The surface to be gripped here belongs to a DUF4440 domain-containing protein from a Pseudomonadota bacterium, and its chemistry is mixed. Two helices and their neighboring loops present a crowd of acids (D18, E20, E49, E52, E53, E56, D58), with greasy L19, I23 and F55 set among them and K45 at one edge. A binder has to answer the negative charge and still cover the hydrophobic spots.

Target sequence: MKADQVLDDWQRFLNQGDLENIIRLYSDEAILWGTFSNIIRDSSKLIGEYFEELFEKDNLRVDWGTVYPRVYDGFHLYSGTYEFSYTDNKLVTLPARFTFAIGHEKDAVFKILAHHSSLIPNDPEL

The binder is a nanobody, numbered straight along its chain. Starting sequence: EVQLVESGGGLVQAGGSLRLSCVASGITDDFRASAWYRQPPGNERDWVATILTRKTKYADSVKGRFTVSRDNAKNTLYLQMNSLEPEDTATYYCWDFRYMIWGQGTLVTVSS

Computed backbone of the complex, before any changes:
Amino acid sequence: MKADQVLDDWQRFLNQGDLENIIRLYSDEAILWGTFSNIIRDSSKLIGEYFEELFEKDNLRVDWGTVYPRVYDGFHLYSGTYEFSYTDNKLVTLPARFTFAIGHEKDAVFKILAHHSSLIPNDPEL
Amino acid sequence: EVQLVESGGGLVQAGGSLRLSCVASGITDDFRASAWYRQPPGNERDWVATILTRKTKYADSVKGRFTVSRDNAKNTLYLQMNSLEPEDTATYYCWDFRYMIWGQGTLVTVSS
Repeated sequence: MKADQVLDDWQRFLNQGDLENIIRLYSDEAILWGTFSNIIRDSSKLIGEYFEELFEKDNLRVDWGTVYPRVYDGFHLYSGTYEFSYTDNKLVTLPARFTFAIGHEKDAVFKILAHHSSLIPNDPEL
Repeated sequence: EVQLVESGGGLVQAGGSLRLSCVASGITDDFRASAWYRQPPGNERDWVATILTRKTKYADSVKGRFTVSRDNAKNTLYLQMNSLEPEDTATYYCWDFRYMIWGQGTLVTVSS
């Protein structure tokens, strides 16, 4: 599986609500700091709990913005923007910033090693 | 020891119905997030449905025909399958998020 296929699969599984498959994209040693939580997720169980709760949102969807790849042998970084949307009495949209660190282990299967995501600040200071 | 055991599979004619069960043993808490998957012969495992605390989500190919439910008193997850088609032929697996375990599967064969 190519590294950019991991991102395509991540979006598809999130938009479907496919809990087992989205968890499996993450390495057992992966760290997630997701847009919707102030708690770092440093295990498969904690990462799964993040998505379990996230999937409770009505009409949850993620759409890519701009994606900037940095490609190294066996290790890829993808930074960029995406937008979450869901219904909470009305449409809620949350643009966010991300970095995915994606690498393969000895079995040549690409996994998410680290995933950081945060809201885009409405900060005029910079 | 926590185990999941699926049952209720078998041979059914197209248009028919089956109800699959997934019984959990060794669990001290209710099911939380659980799911059904299926593996057609010679193919990869496909997602069927996820049941959460307040939501249930279905693959497009089964929407309107399949319903997931749970009975927490019996530690049992169900898959009601109606209007079965030959393309639904597969080994069906349940998956439990809390323990991240699979059952061993139950075979469903849909014939014309």

Structures and binding changes alike were computed, and no experiment has confirmed them.

At the start, binder R32 (CDR1) formed a salt bridge with target E52, while R54 and K55 (CDR2) paired with E53, E56 and D58. In CDR3, W95 and F97 covered L19, with F97 also reaching I23. Each variant below was built on the reference, meaning the best design up to that point.

In silico, the L52V + F97T variant's affinity improved over the starting design, and it became the reference. V52 in CDR2 kept its predecessor's contacts with target E52, F55 and E56. T97 in CDR3 touched only G48, where F97 had also covered L19, I23, E49 and E52. Lost contacts can't explain a gain, and the pair doesn't show which mutation helped.

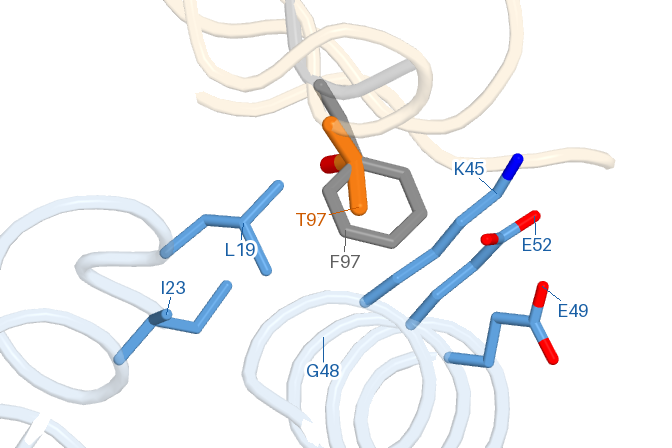
F97T in CDR3, with the old side chain in gray, the new one in orange and target residues L19, I23, K45, G48, E49 and E52 in blue. Dashes in these pictures mark polar contacts in a single prediction; the text goes by what most predictions agree on, which may be fewer bonds.

K55I + K57Y + R98K: a worse binder, by prediction, so the reference stayed put. K55 had paired with target D58; I55 still lay against E56 and D58 but carried no charge. Y57 added contact with Q16 and kept F55, while K98, like R98, only grazed K45. Losing a positive charge beside two acids probably hurt, though three mutations moved together.

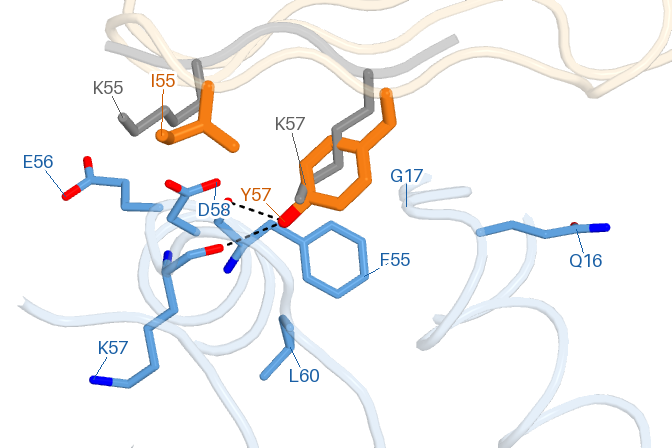
K55I and K57Y in CDR2, with target residues Q16, G17, F55, E56, K57, D58 and L60.

Following T53P + T97F + R98K, binding to the target was enhanced, according to the model, and this variant became the reference. T53 had hydrogen-bonded to target E56; P53 merely brushed E52 and E56. F97 again covered L19, I23, G48, E49 and E52, and the backbones of F97 and K98 both hydrogen-bonded to K45. The recovered hydrophobic contact is a plausible reason, but the credit can't be divided.

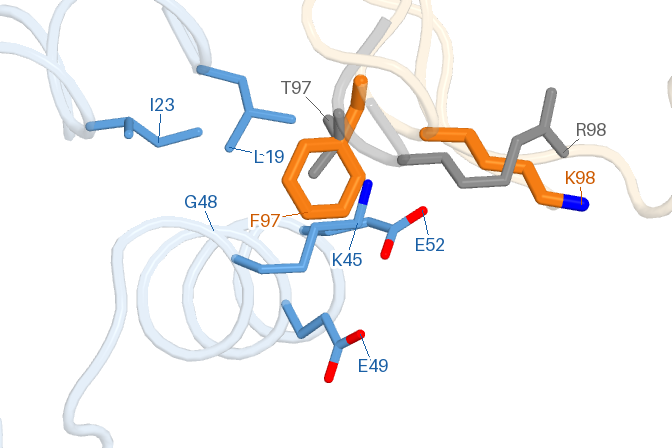
T97F and R98K in CDR3, with target residues L19, I23, K45, G48, E49 and E52.

Seemingly, the P53R + R54Y + W95Y variant's predicted affinity for the target, compared with that of the reference, is far lower. The reference was kept. R54 had held target E56 through a salt bridge, and W95 had covered L19 and E20. The variant's own placement was too uncertain to read contacts from. R54Y does remove a charge that suited E56, which may have contributed.

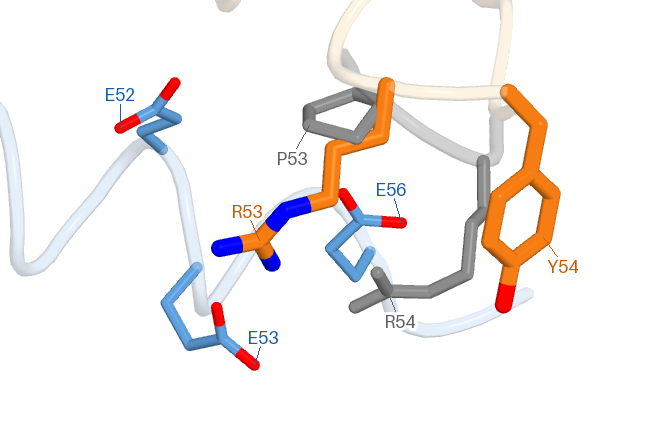
P53R and R54Y in CDR2, with the variant laid onto the earlier design's pose and target residues E52, E53 and E56 drawn.

In silico, the R32Y + K55I + F97M variant's affinity declined relative to the reference, which was retained. Y32 only skimmed target E52, where R32 had made a salt bridge. I55 still touched E56 and D58, and M97 kept L19, G48, E49 and E52 but lost I23 and K45. Two positive charges gone from an acidic surface is the likeliest reason.

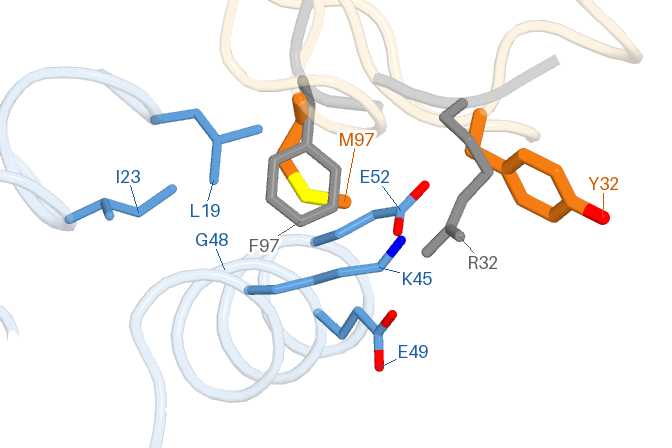
R32Y in CDR1 and F97M in CDR3, with target residues L19, I23, K45, G48, E49 and E52.

V52T + F97Y + Y99R: a much worse binder, by prediction, and not carried forward. T52 gained a hydrogen bond to target E56, and Y97 gained one to E52 while losing I23 and K45. R99 found no lasting contact, whereas Y99 had at least grazed K45. K98 even picked up a salt bridge with E49. These contacts don't explain so large a drop.

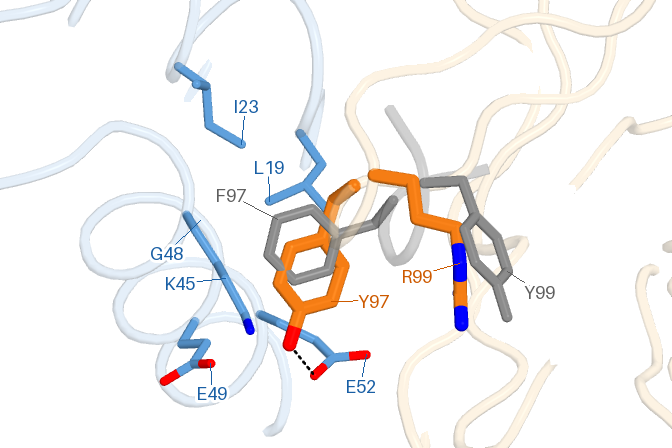
F97Y and Y99R in CDR3, with target residues L19, I23, K45, G48, E49 and E52.

Following R32H + R54A, predicted binding to the target was greatly reduced, and the reference stood. R32's salt bridge with target E52 disappeared, and H32 made no stable contact in its place. A54 kept the backbone hydrogen bond to E56 but lost the side chain's salt bridge. Losing both charge pairs at once probably accounts for the fall, though not for each mutation's share.

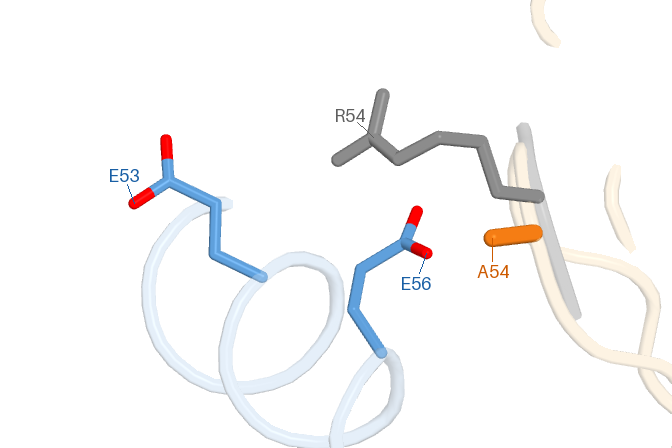
R54A in CDR2, with target residues E53 and E56.

Seemingly, the V52Y + F97H variant's predicted affinity for the target, compared with that of the reference, is far lower, so the reference didn't change. Y52 hydrogen-bonded to the backbone of G17 and touched target E52, F55 and E56. H97 hydrogen-bonded to E52 but gave up I23, K45 and E49. Meanwhile T50 lost its own bond to G17. The bulkier Y52 may have disturbed its neighbors.

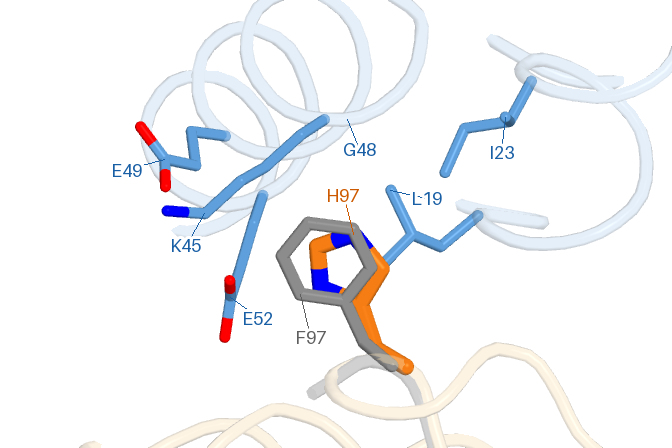
F97H in CDR3, with target residues L19, I23, K45, G48, E49 and E52.

In silico, the R32Q + T50V variant's affinity declined sharply relative to the reference, which was kept. Q32 is uncharged and only grazed target E52, so the salt bridge was gone. T50 (CDR2) had hydrogen-bonded through its side chain to the backbone of G17. V50 has no hydroxyl and just brushed G17 and L19. Loss of those two polar links fits the result.

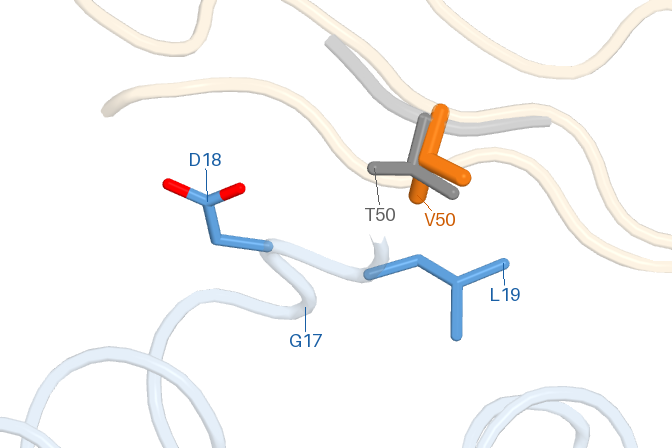
T50V in CDR2, with target residues G17, D18 and L19.

V52Y + F97E + K98L: a much worse binder, by prediction, and it was dropped. The model couldn't settle on a pose, so the new contacts can't be described. In the reference, F97 sat close to target E49 and E52, so a glutamate there would probably be repelled. The other two mutations may matter as well.

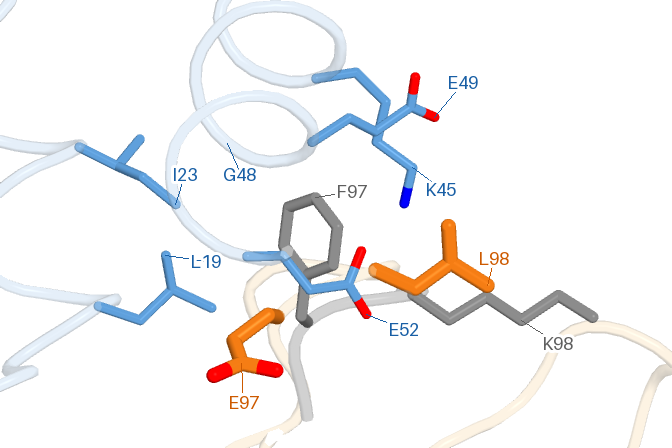
F97E and K98L in CDR3, with the variant laid onto the earlier design's pose and target residues L19, I23, K45, G48, E49 and E52 drawn.

Following R32H + Y99M, predicted binding to the target was greatly reduced, and the reference held. H32 again made no lasting contact, ending the salt bridge with target E52, and M99 lost even Y99's light touch on K45. V52 and P53 moved onto E52, but A33 let go of it. The missing charge pair is the clearest candidate.

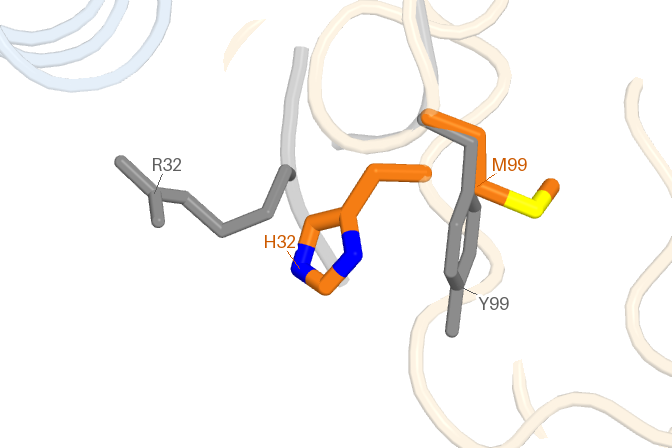
R32H in CDR1 and Y99M in CDR3, with the old binder laid onto the new pose and no target residue close enough to be drawn.

Seemingly, the T50S + V52H + Y99F variant's predicted affinity for the target, compared with that of the reference, is far lower. The reference remained. S50 retained a hydroxyl yet lost the hydrogen bond to the backbone of G17. H52 kept E56 but not F55, and F99 had no steady partner. Histidine, more polar than valine, may suit F55 less well.

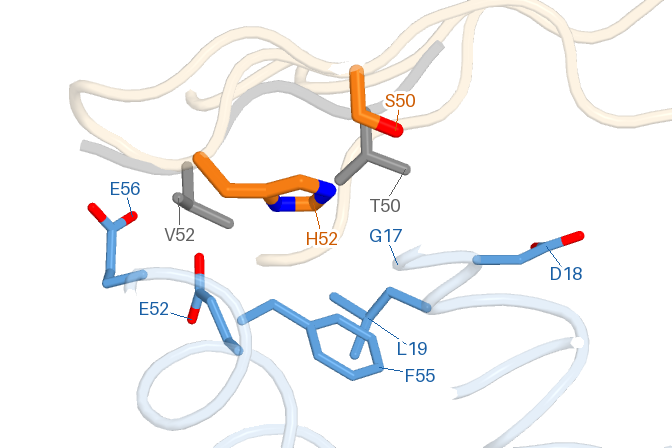
T50S and V52H in CDR2, with target residues G17, D18, L19, E52, F55 and E56.

In silico, the V52E + R54Q + W95N variant's affinity declined sharply relative to the reference, which was left as it was. No trustworthy pose emerged. In the reference, binder position 52 lay against target F55 and E56, and R54 paired with E56. Adding an acid and removing a positive charge there probably worked against binding, though W95N also took away an aromatic ring.

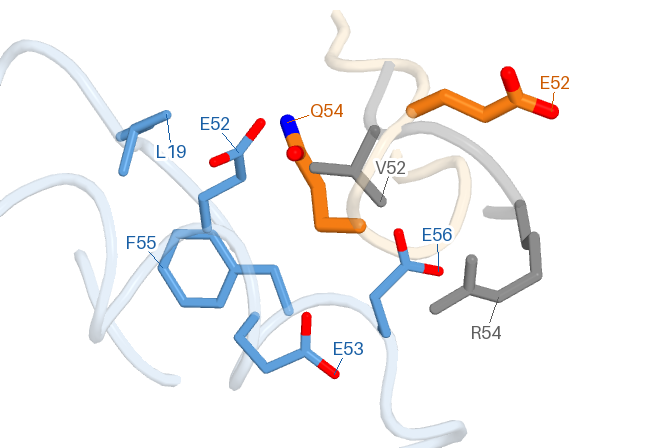
V52E and R54Q in CDR2, with the variant laid onto the earlier design's pose and target residues L19, E52, E53, F55 and E56 drawn.

R32Y + P53R + K55Y: a much worse binder, by prediction, leaving the reference in place. R32 had paired with target E52, and K55 had rested against E56 and D58. Again the modelled placement was unreliable. R53 adds one positive charge, but the other two mutations remove two, a net loss that suits this acidic surface poorly.

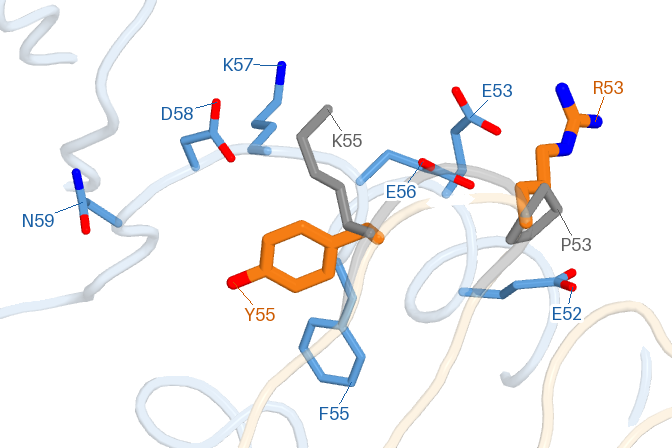
P53R and K55Y in CDR2, with the variant laid onto the earlier design's pose and target residues E52, E53, F55, E56, K57, D58 and N59 drawn.

Following K57T + W95N, predicted binding to the target was greatly reduced, and the reference was kept. Binder K57 had hydrogen-bonded to the backbones of target F55 and K57, while W95 had covered L19 and E20. The variant's pose was too doubtful to interpret. Both new side chains are smaller, so lost reach and lost aromatic cover are plausible causes.

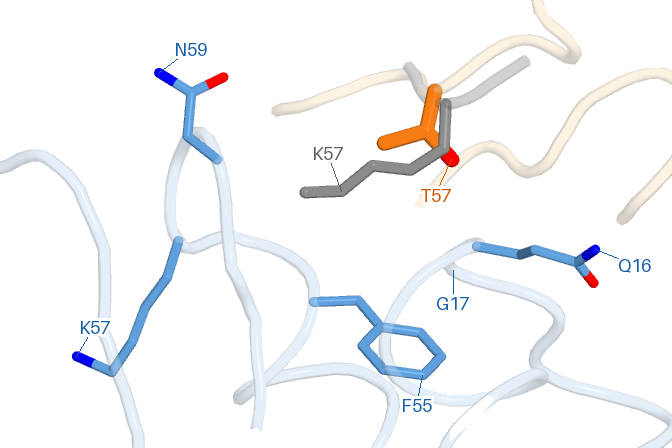
K57T in CDR2, with target residues Q16, G17, F55, K57 and N59.

Seemingly, the F97N + K98Y variant's predicted affinity for the target, compared with that of the reference, is about the same, so the reference wasn't replaced. N97 lost I23, K45 and E49 but hydrogen-bonded to target E52 and the backbone of G48. Y98 kept the backbone bond to K45 and laid its ring against that residue. New polar contacts may have offset the lost hydrophobic ones.

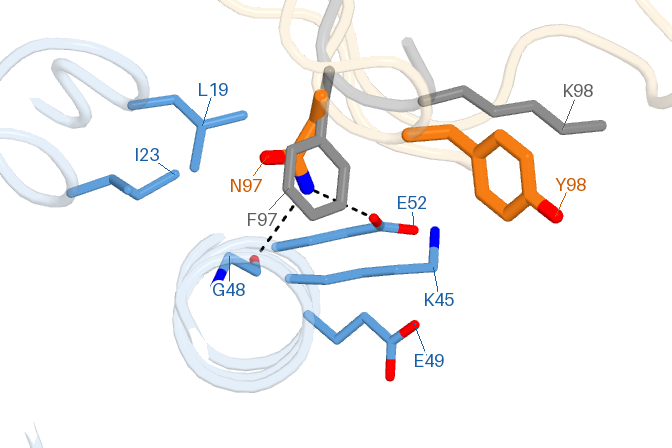
F97N and K98Y in CDR3, with target residues L19, I23, K45, G48, E49 and E52.

In silico, the R32N + T50Y variant's affinity declined sharply relative to the reference, which again stood. N32 can't replace R32's charge opposite target E52, and Y50 is much larger than the threonine that had bonded to the backbone of G17. With no dependable pose, lost charge and added bulk are only likely reasons.

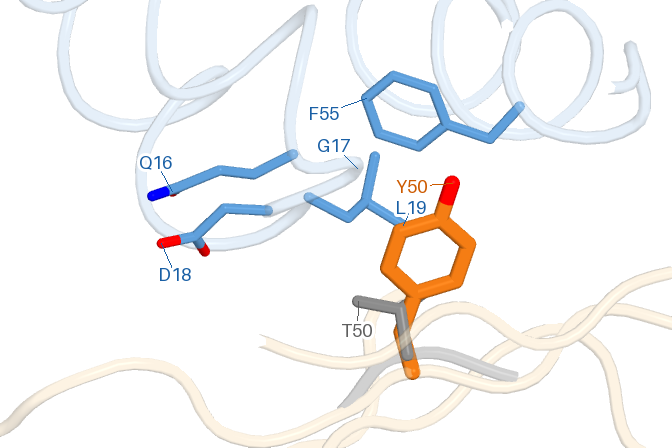
T50Y in CDR2, with the variant laid onto the earlier design's pose and target residues G17, D18, L19, Q16 and F55 drawn.

The best design overall is therefore the one from T53P + T97F + R98K, which also carries the earlier L52V. It is predicted to bind far better than the starting nanobody. Final sequence: EVQLVESGGGLVQAGGSLRLSCVASGITDDFRASAWYRQPPGNERDWVATIVPRKTKYADSVKGRFTVSRDNAKNTLYLQMNSLEPEDTATYYCWDFKYMIWGQGTLVTVSS

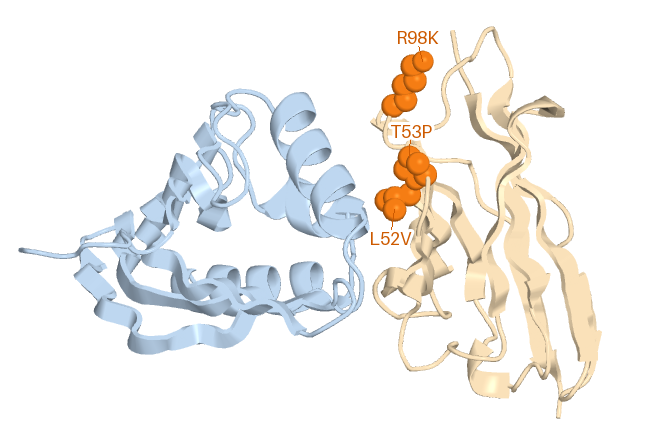
The whole final complex, with the target in pale blue, the binder in pale orange and the side chains that differ from the start as orange spheres.

What this target seems to want is positive charge, held in the right places. The predictions favor arginine at 32 and 54, facing target E52 and E56, and lysine at 55, near E56 and D58. Every variant that replaced one of them did worse, though always alongside other mutations. At 50, threonine's bond to the G17 backbone looks worth keeping: valine, serine and tyrosine all appeared in much weaker variants.

At 52, a compact hydrophobic valine is the safest choice against F55 and E56, and at 95 tryptophan should stay over L19 and E20. Keep lysine at 57 and proline at 53 too, with the caution that neither was tested alone. Position 97 is more forgiving: phenylalanine gives broad contact, threonine appeared in an improved design, and asparagine held level alongside K98Y. At 98, lysine or tyrosine can keep the backbone bond to K45. Leave Y99 alone as well, although its slight contact doesn't explain why its replacements fared badly.

Above all, avoid adding acids at 52 or 97, and don't trade away the arginines for neutral side chains. A new hydrogen bond elsewhere did not reliably make up for such losses.